Designing a nanobody against a Littorina saxatilis reverse transcriptase

The surface this nanobody covers combines helices and loops, with exposed leucines in one area and arginines in another. It belongs to a reverse transcriptase from Littorina saxatilis, and the sequence shown may be a single domain. All structures and outcomes here come from computation, not from measurement.

Target sequence: MHRIIFRLRTGHCCLKAHLRGIGVAESATCDCGEGDQTPEHVLQACPLLDQLRIQTWPDPTDLRTKMWGALEDLERTSMFVASSGFRA

Starting nanobody: QVQLQESGGGLVQAGGSLRLSCAVSGSSSSLLRTDWYRQAPGKQRELVASLFGGIFAYYADSVKGRFTITRDNAKNTVYLQMNSLKPEDTAVYYCHAVFDDEDYDGYPDDYWGQGTQVTVSS

Structure prediction before any mutation:
């Protein structure tokens, strides 16, 4: 199981929401301007990632499947995050 | 050592065009993502465009249809073509690059250029 999945499940990653929560970042707001940069925002909503998300999950896929699904689901999520270059 | 060198900025009249370049050197790993940010005086830095894997582009609403981000893999250079420029586009433009290379914590490495000034006169 990838380090990426562990970080997403716990929220202990270098996304802005966590960094703001521990006092390292001044803001939790994603550069997309649409909300806080949380694991849910990255996986489900961030418009920066819209095209990569559609390529990764052609059918709508809920957050639970992405984070706690079968091995194939978790491998797909790990590839998505790795391809994004986000520090999740 | 990775270095990012922006060029192509300058003074241009409204309605004009400029092409910014970001030359990437000093890395053996692949670019995952390249971004252009800009910062106008007295404003916060904002994301302008992103290019994921050289294929998928994102543009901020304020520049959609006017700006195009592209990459020349042979030259290891990323471009921002800026057309129909407006005085509101006046800013320092920064290149940002994220590599398929991990630091000790397993996160991708990223680097910033020093910026290039774009000034659009009315």
């Amino acid at each position: 199981m990838h380090r990426i999945i562990f970080r997403l499940r716990t929220g202990h990653c270098c996304l802005k929401a966590h960094l703001r929560g521990i006092g390292v970042a001044e803001s939790a707001t994603c550069d997309c301007g649409e909300g806080d940069q949380t694991p849910e925002h990255v996986l489900q909503a961030c418009p920066l990632l819209d095209q990569l998300r559609i390529q990764t999950w052609p059918d709508p896929t809920d957050l639970r499947t992405k984070m706690w699904g079968a091995l194939e689901d978790l491998e797909r999520t790990s590839m998505f995050v790795a391809s994004s270059g986000f520090r999740a | 050592q990775v270095q990012l060198q922006e060029s192509g900025g300058g003074l241009v009249q409204a309605g004009g065009s400029l092409r910014l370049s970001c030359a990437v050197s000093g890395s053996s790993s692949s670019l995952l993502r390249t971004d252009w940010y800009r910062q106008a005086p007295g404003k916060q830095r904002e994301l302008v465009a992103s290019l994921f894997g050289g294929i998928f582009a994102y543009y901020a609403d304020s520049v959609k249809g006017r700006f195009t981000i592209t990459r020349d893999n042979a030259k290891n250079t990323v471009y921002l073509q800026m057309n129909s420029l407006k005085p509101e586009d006046t800013a320092v433009y920064y290149c940002h690059a994220v590599f398929d290379d991990e630091d000790y914590d397993g996160y991708p490495d990223d680097y910033w250029g020093q910026g290039t000034q774009v000034t659009v006169s009315s």

Numbering runs sequentially along each chain and follows no antibody scheme. At the start, the binder's CDR1 loop meets target S84 and F86, and its CDR2 covers the area around target L48 and Q51. CDR3 reaches target R7, C14, G85 and R87, while framework residues Y37 and L47 rest against target D31. Each variant is compared with the parent sequence, meaning the best design so far.

What happens to binding when the binder carries L32Y, F56L and G106R? Binding probably deteriorates sharply. In the parent, F56 lies against target Q51 and Q55, L32 grazes target A82, S83 and G85, and G106 grazes target R3 and R7. An arginine beside those positive residues may be repelled, but the variant has no reliable pose and no single swap can be blamed.

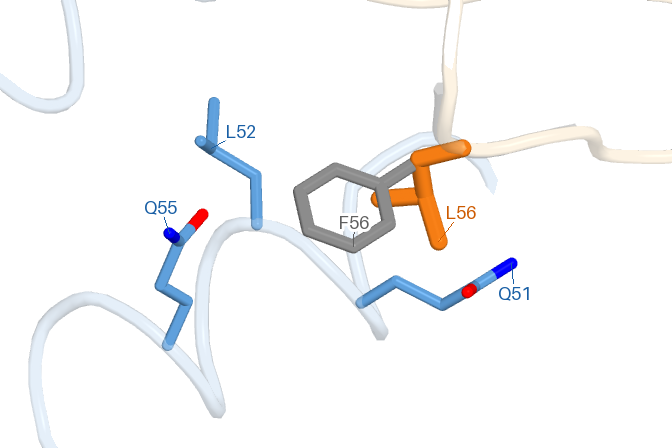
F56L overlaid on the parent's pose near target Q51, L52 and Q55, with the old side chain gray, the new one orange and target residues blue. Only one of the repeated predictions is pictured each time, with dashes for its possible hydrogen bonds; only those that persist from model to model count as bonds in the text.

Is the variant with R33Y, D105Y and Y107W predicted to be the better binder? No, it is predicted to be far worse. Binder R33 hydrogen-bonds to the backbone of target S84, and the D105 backbone bonds to target R7. Y107 nestles against target R7, C14 and R87, bonding to the C14 backbone. The new rings may disrupt these bonds, though the variant cannot be placed with confidence.

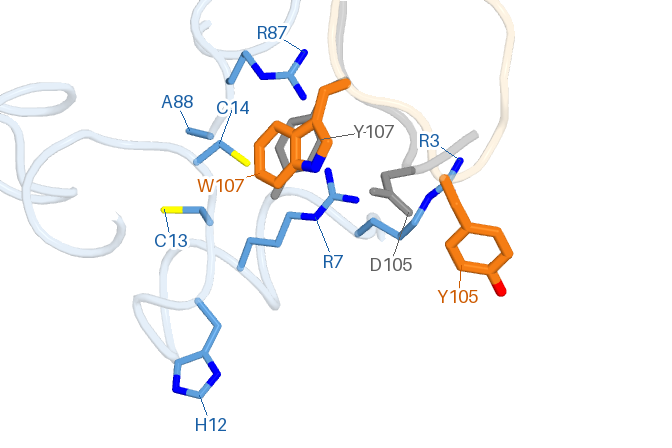
Y107W and D105Y overlaid on the parent's pose, near target R3, R7, C14 and R87.

Do R33I and D105K compromise recognition of the target? Yes, predicted recognition suffers badly, and no dependable pose emerges. Isoleucine's side chain cannot reproduce the hydrogen bond from R33 to target S84, and lysine brings positive charge near target R7. Either could account for the loss.

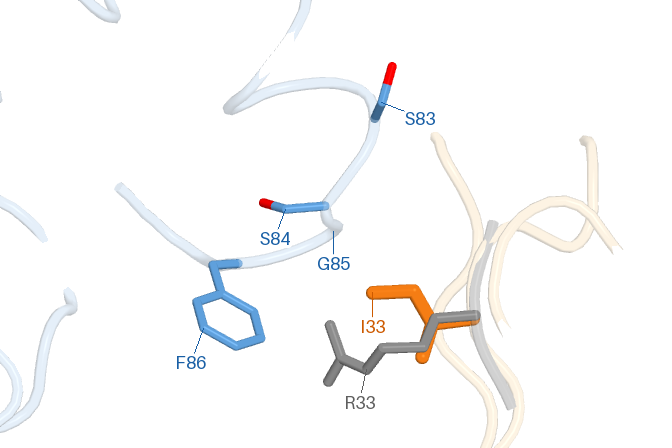
R33I overlaid on the parent's pose, beside target S83, S84, G85 and F86.

How does predicted affinity change with L32V, A57K and Y107H? It falls steeply. In the parent, L32 makes only light contact and A57 bonds to target Q51 through its backbone. Histidine may be too short to replace Y107 among target R7, C14 and R87, but the pose is uncertain and the swaps cannot be separated.

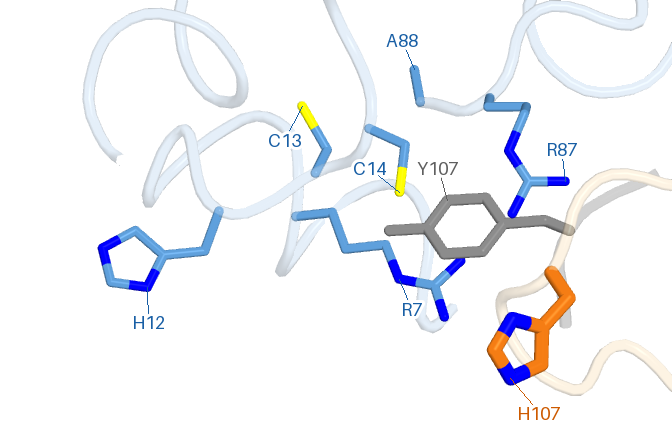
Y107H overlaid on the parent's pose, near target R7, C14 and R87.

How do D103Y and P108G alter the interaction with the target? The modelled interaction is greatly diminished, with no trustworthy pose. Tyrosine lacks the charge behind the salt bridge from D103 to target R87. P108 rests on target G85 and makes a backbone hydrogen bond to target R87, so a flexible glycine there may loosen CDR3.

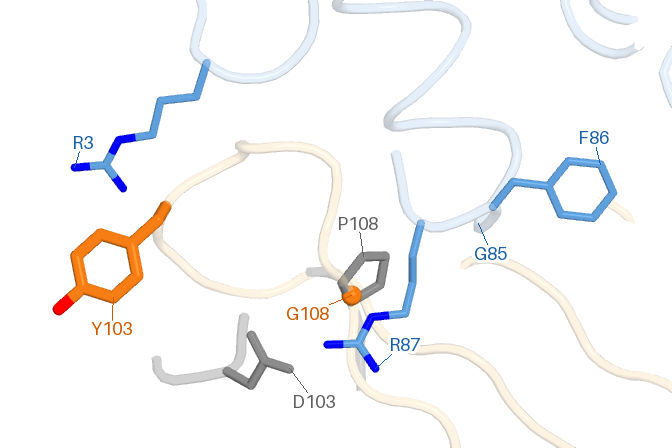
P108G and D103Y with target R3, G85, F86 and R87.

What happens to binding when D100E accompanies D103Y and P108G? It probably deteriorates sharply. Binder D100 has no lasting target contact, and lengthening it does not make up for the other swaps, both at residues that hold target R87. The pose is again unresolved, and the starting design remains the parent sequence.

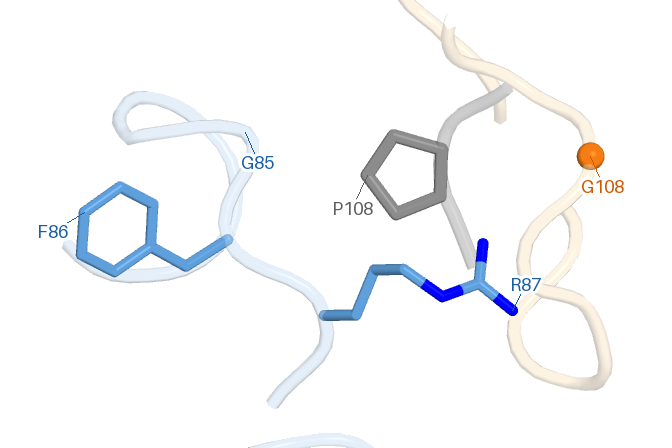
P108G overlaid on the parent's pose, beside target G85, F86 and R87.

Is the F52L variant predicted to be the better binder? Yes, and it becomes the parent sequence. The CDR2 phenylalanine lies against target L48, L49 and S84, whereas leucine keeps S84 and meets the target's own L52. A smaller, branched side chain may fit this hydrophobic patch more comfortably. Elsewhere, binder P108 gains contact with target R87 while D103 loses its salt bridge, which suggests that the bridge is dispensable.

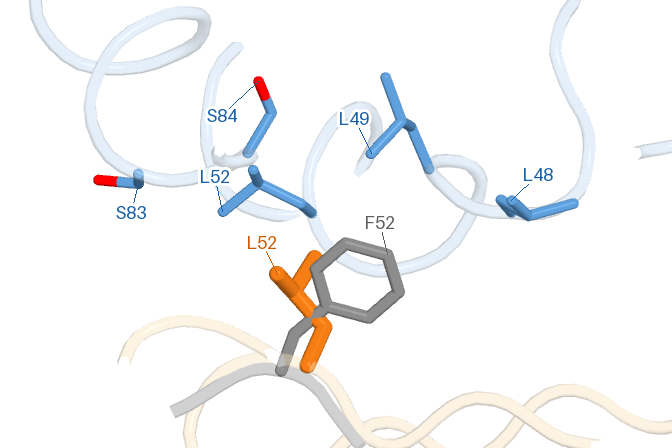
F52L among target L48, L49, L52, S83 and S84.

Do Y58W and G106A compromise recognition? No, predicted recognition improves, and both swaps are carried forward. Tryptophan keeps the tyrosine's contacts with target P47 and L48 and extends to target C32. A106 makes no steady contact, though neighbouring D105 now leans on target R3. The broader ring is a plausible cause, but alanine could also help by stiffening CDR3.

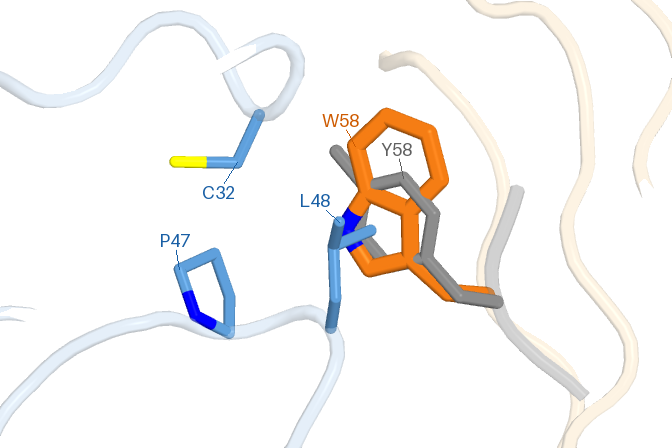
Y58W beside target C32, P47 and L48.

How does predicted affinity change with L32I, A57S and D101S? It rises, and all three enter the parent sequence. I32 sits against target S83 and G85, as leucine does by this stage. S57 loses the backbone hydrogen bond to target Q51, and position 101 has no steady contact before or after. Binder R33 also gives up a bond to the target G85 backbone and its contact with target F86. The contacts do not explain this gain.

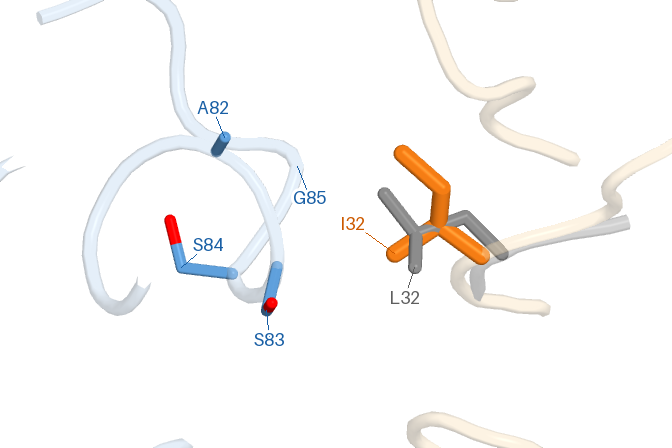
L32I beside target A82, S83, S84 and G85.

How does G54Q alter the interaction? The computed interaction is greatly diminished, and the variant has no reliable pose. Binder G54 makes no lasting target contact, so the cause may lie within CDR2. Glycine allows backbone angles that other residues adopt poorly, and the loop may need that freedom.

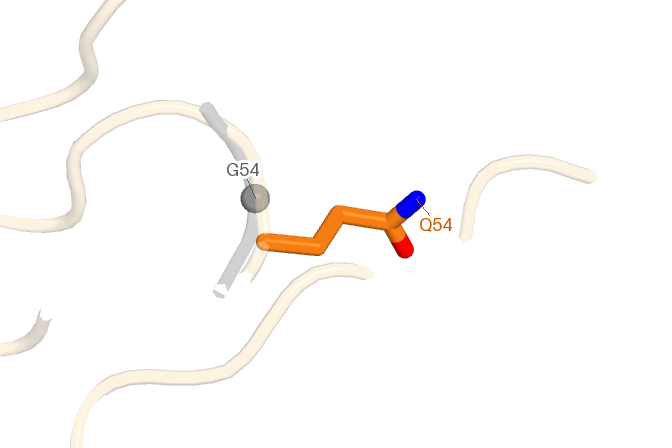
G54Q overlaid on the parent's pose, with no target residue close enough to draw.

What happens to binding when the binder carries Y104E and D110G? It probably deteriorates sharply. In the current parent, Y104 of CDR3 lies against target H2, I4, S78, M79 and A82. Glutamate leaves this largely nonpolar patch and only brushes target R87, while binder D105 loses its hold on target R3. Losing the ring is the likely cause, although D110, which has no steady target contact, may help shape the loop.

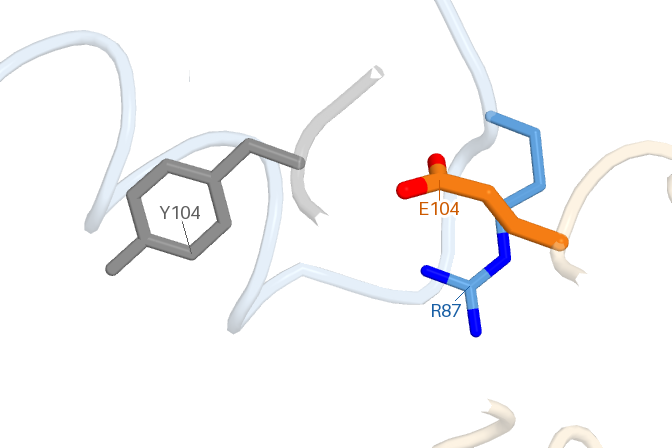
Y104E near target R87, with the parent overlaid on the variant's pose.

Is the D100E variant predicted to be the better binder? No, it is predicted to be comparable, so the parent stays. Neither acid makes a steady target contact, and the charge is conserved. Binder Y104 loses contact with target I4 and M79, and D105 loses a bond to the target R3 backbone, apparently at little cost.

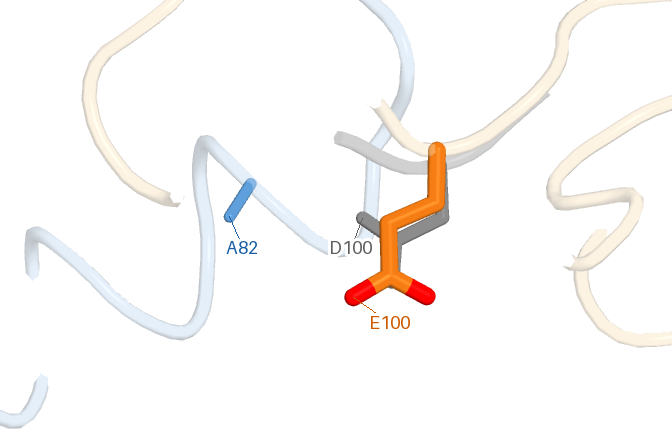
D100E near target A82.

Does L52F in the binder compromise recognition? Yes, predicted recognition is compromised. The restored phenylalanine returns to target L48 and L49, keeps target S84 and gives up target L52. Leucine is thus favored in two different backgrounds, which supports the idea that shape matters more than bulk at this spot.

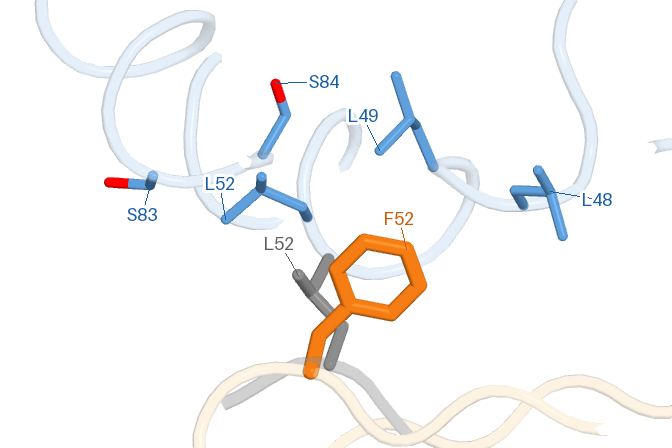
Binder L52F among target L48, L49, L52, S83 and S84.

How does predicted affinity change with G54Q and V98I? It falls. Isoleucine rests on target G85 just as valine does, Q54 has no steady contact, and binder Y104 loses target I4. G54Q is the likelier cause given its effect alone, but the contacts do not show why the pair is less damaging.

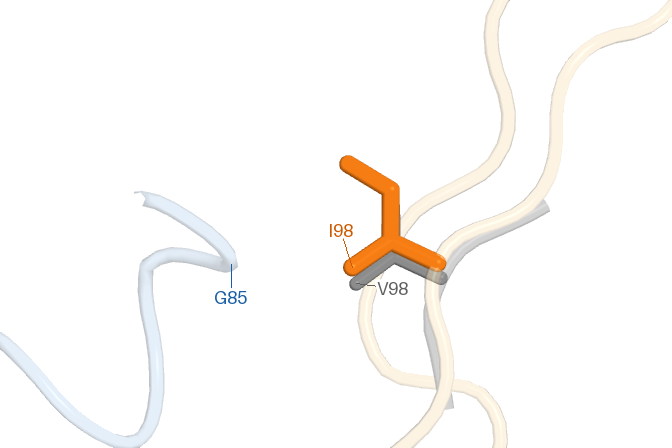
V98I beside target G85.

How do Y104H and Y107Q alter the interaction? The modelled interaction is diminished. H104 leaves the patch around target I4 and M79. Q107 keeps target R87 and bonds to the target A88 backbone, but loses target R7 and C14. A new salt bridge from binder D110 to target R87 does not compensate, suggesting that one or both tyrosines supply packing that smaller polar residues cannot.

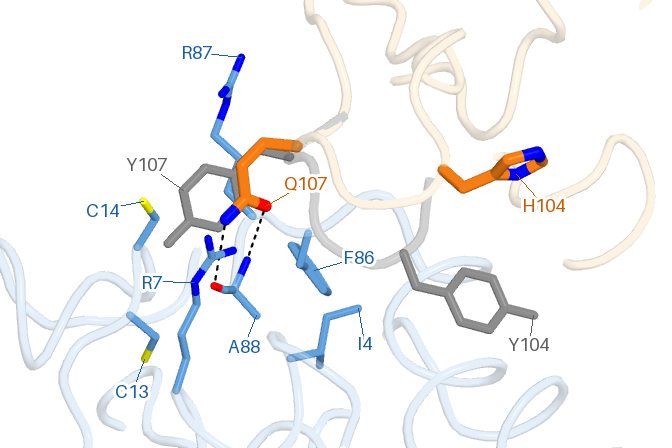
Y107Q and Y104H with target I4, R7, C14, R87 and A88.

What happens to binding when the binder carries G53I, G54Q and A106G? It probably deteriorates. I53 gains only glancing contact with target L52, Q55 and S83, and positions 54 and 106 still make no steady contact. Binder Y104 loses target I4, S78 and M79. G54Q is again a suspect, although the loss is smaller than with that swap alone and the other two may contribute in either direction.

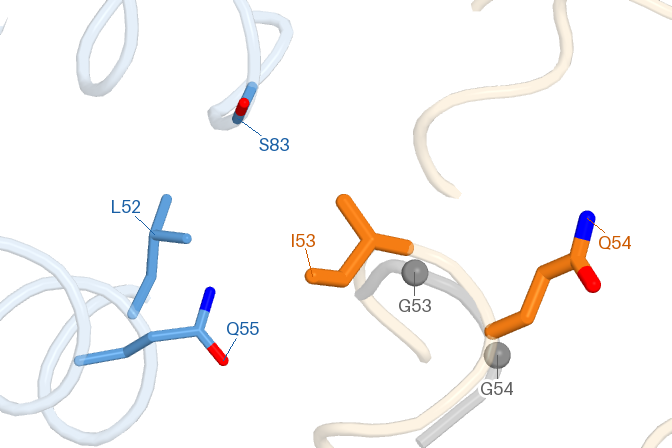
G53I and G54Q near target L52, Q55 and S83.

The best design overall carries L32I, F52L, A57S, Y58W, D101S and G106A. It is predicted to bind far better than the starting nanobody, and its interface is modelled with moderate confidence.

Final sequence: QVQLQESGGGLVQAGGSLRLSCAVSGSSSSLIRTDWYRQAPGKQRELVASLLGGIFSWYADSVKGRFTITRDNAKNTVYLQMNSLKPEDTAVYYCHAVFDSEDYDAYPDDYWGQGTQVTVSS

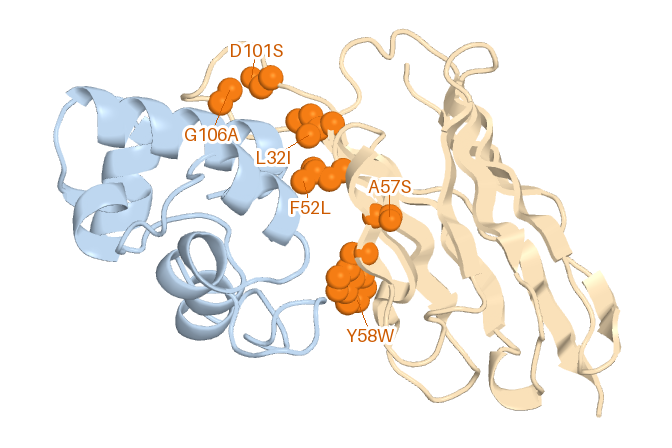
The whole final complex, with the target pale blue, the binder pale orange and side chains that differ from the start as orange spheres.

The predictions favor a binder that covers the target's leucine-rich patch with well-fitted hydrophobic side chains. Leucine over phenylalanine at binder position 52 is the best-supported choice. Tryptophan at 58 spans target C32, P47 and L48, although its benefit is seen only together with G106A. Binder F56 covers target Q51, L52 and Q55, and framework Y37 and L47 hold target D31.

In CDR3, the predictions favor tyrosine at 104 against target I4, M79 and A82, and tyrosine at 107 among target R7, C14 and R87. They also favor keeping acidic D105 near target R3 and R7, rigid P108 against target G85 and R87, and, in CDR1, R33 as a hydrogen-bond donor to the target S84 backbone. These preferences rest on contacts and combined swaps, so each is less certain individually.

The predictions argue against trading those tyrosines for smaller polar residues and, more tentatively, against positive charge at binder positions 105 and 106. They also favor keeping G54, since every variant with glutamine there fares worse even though the glycine makes no steady contact with the target.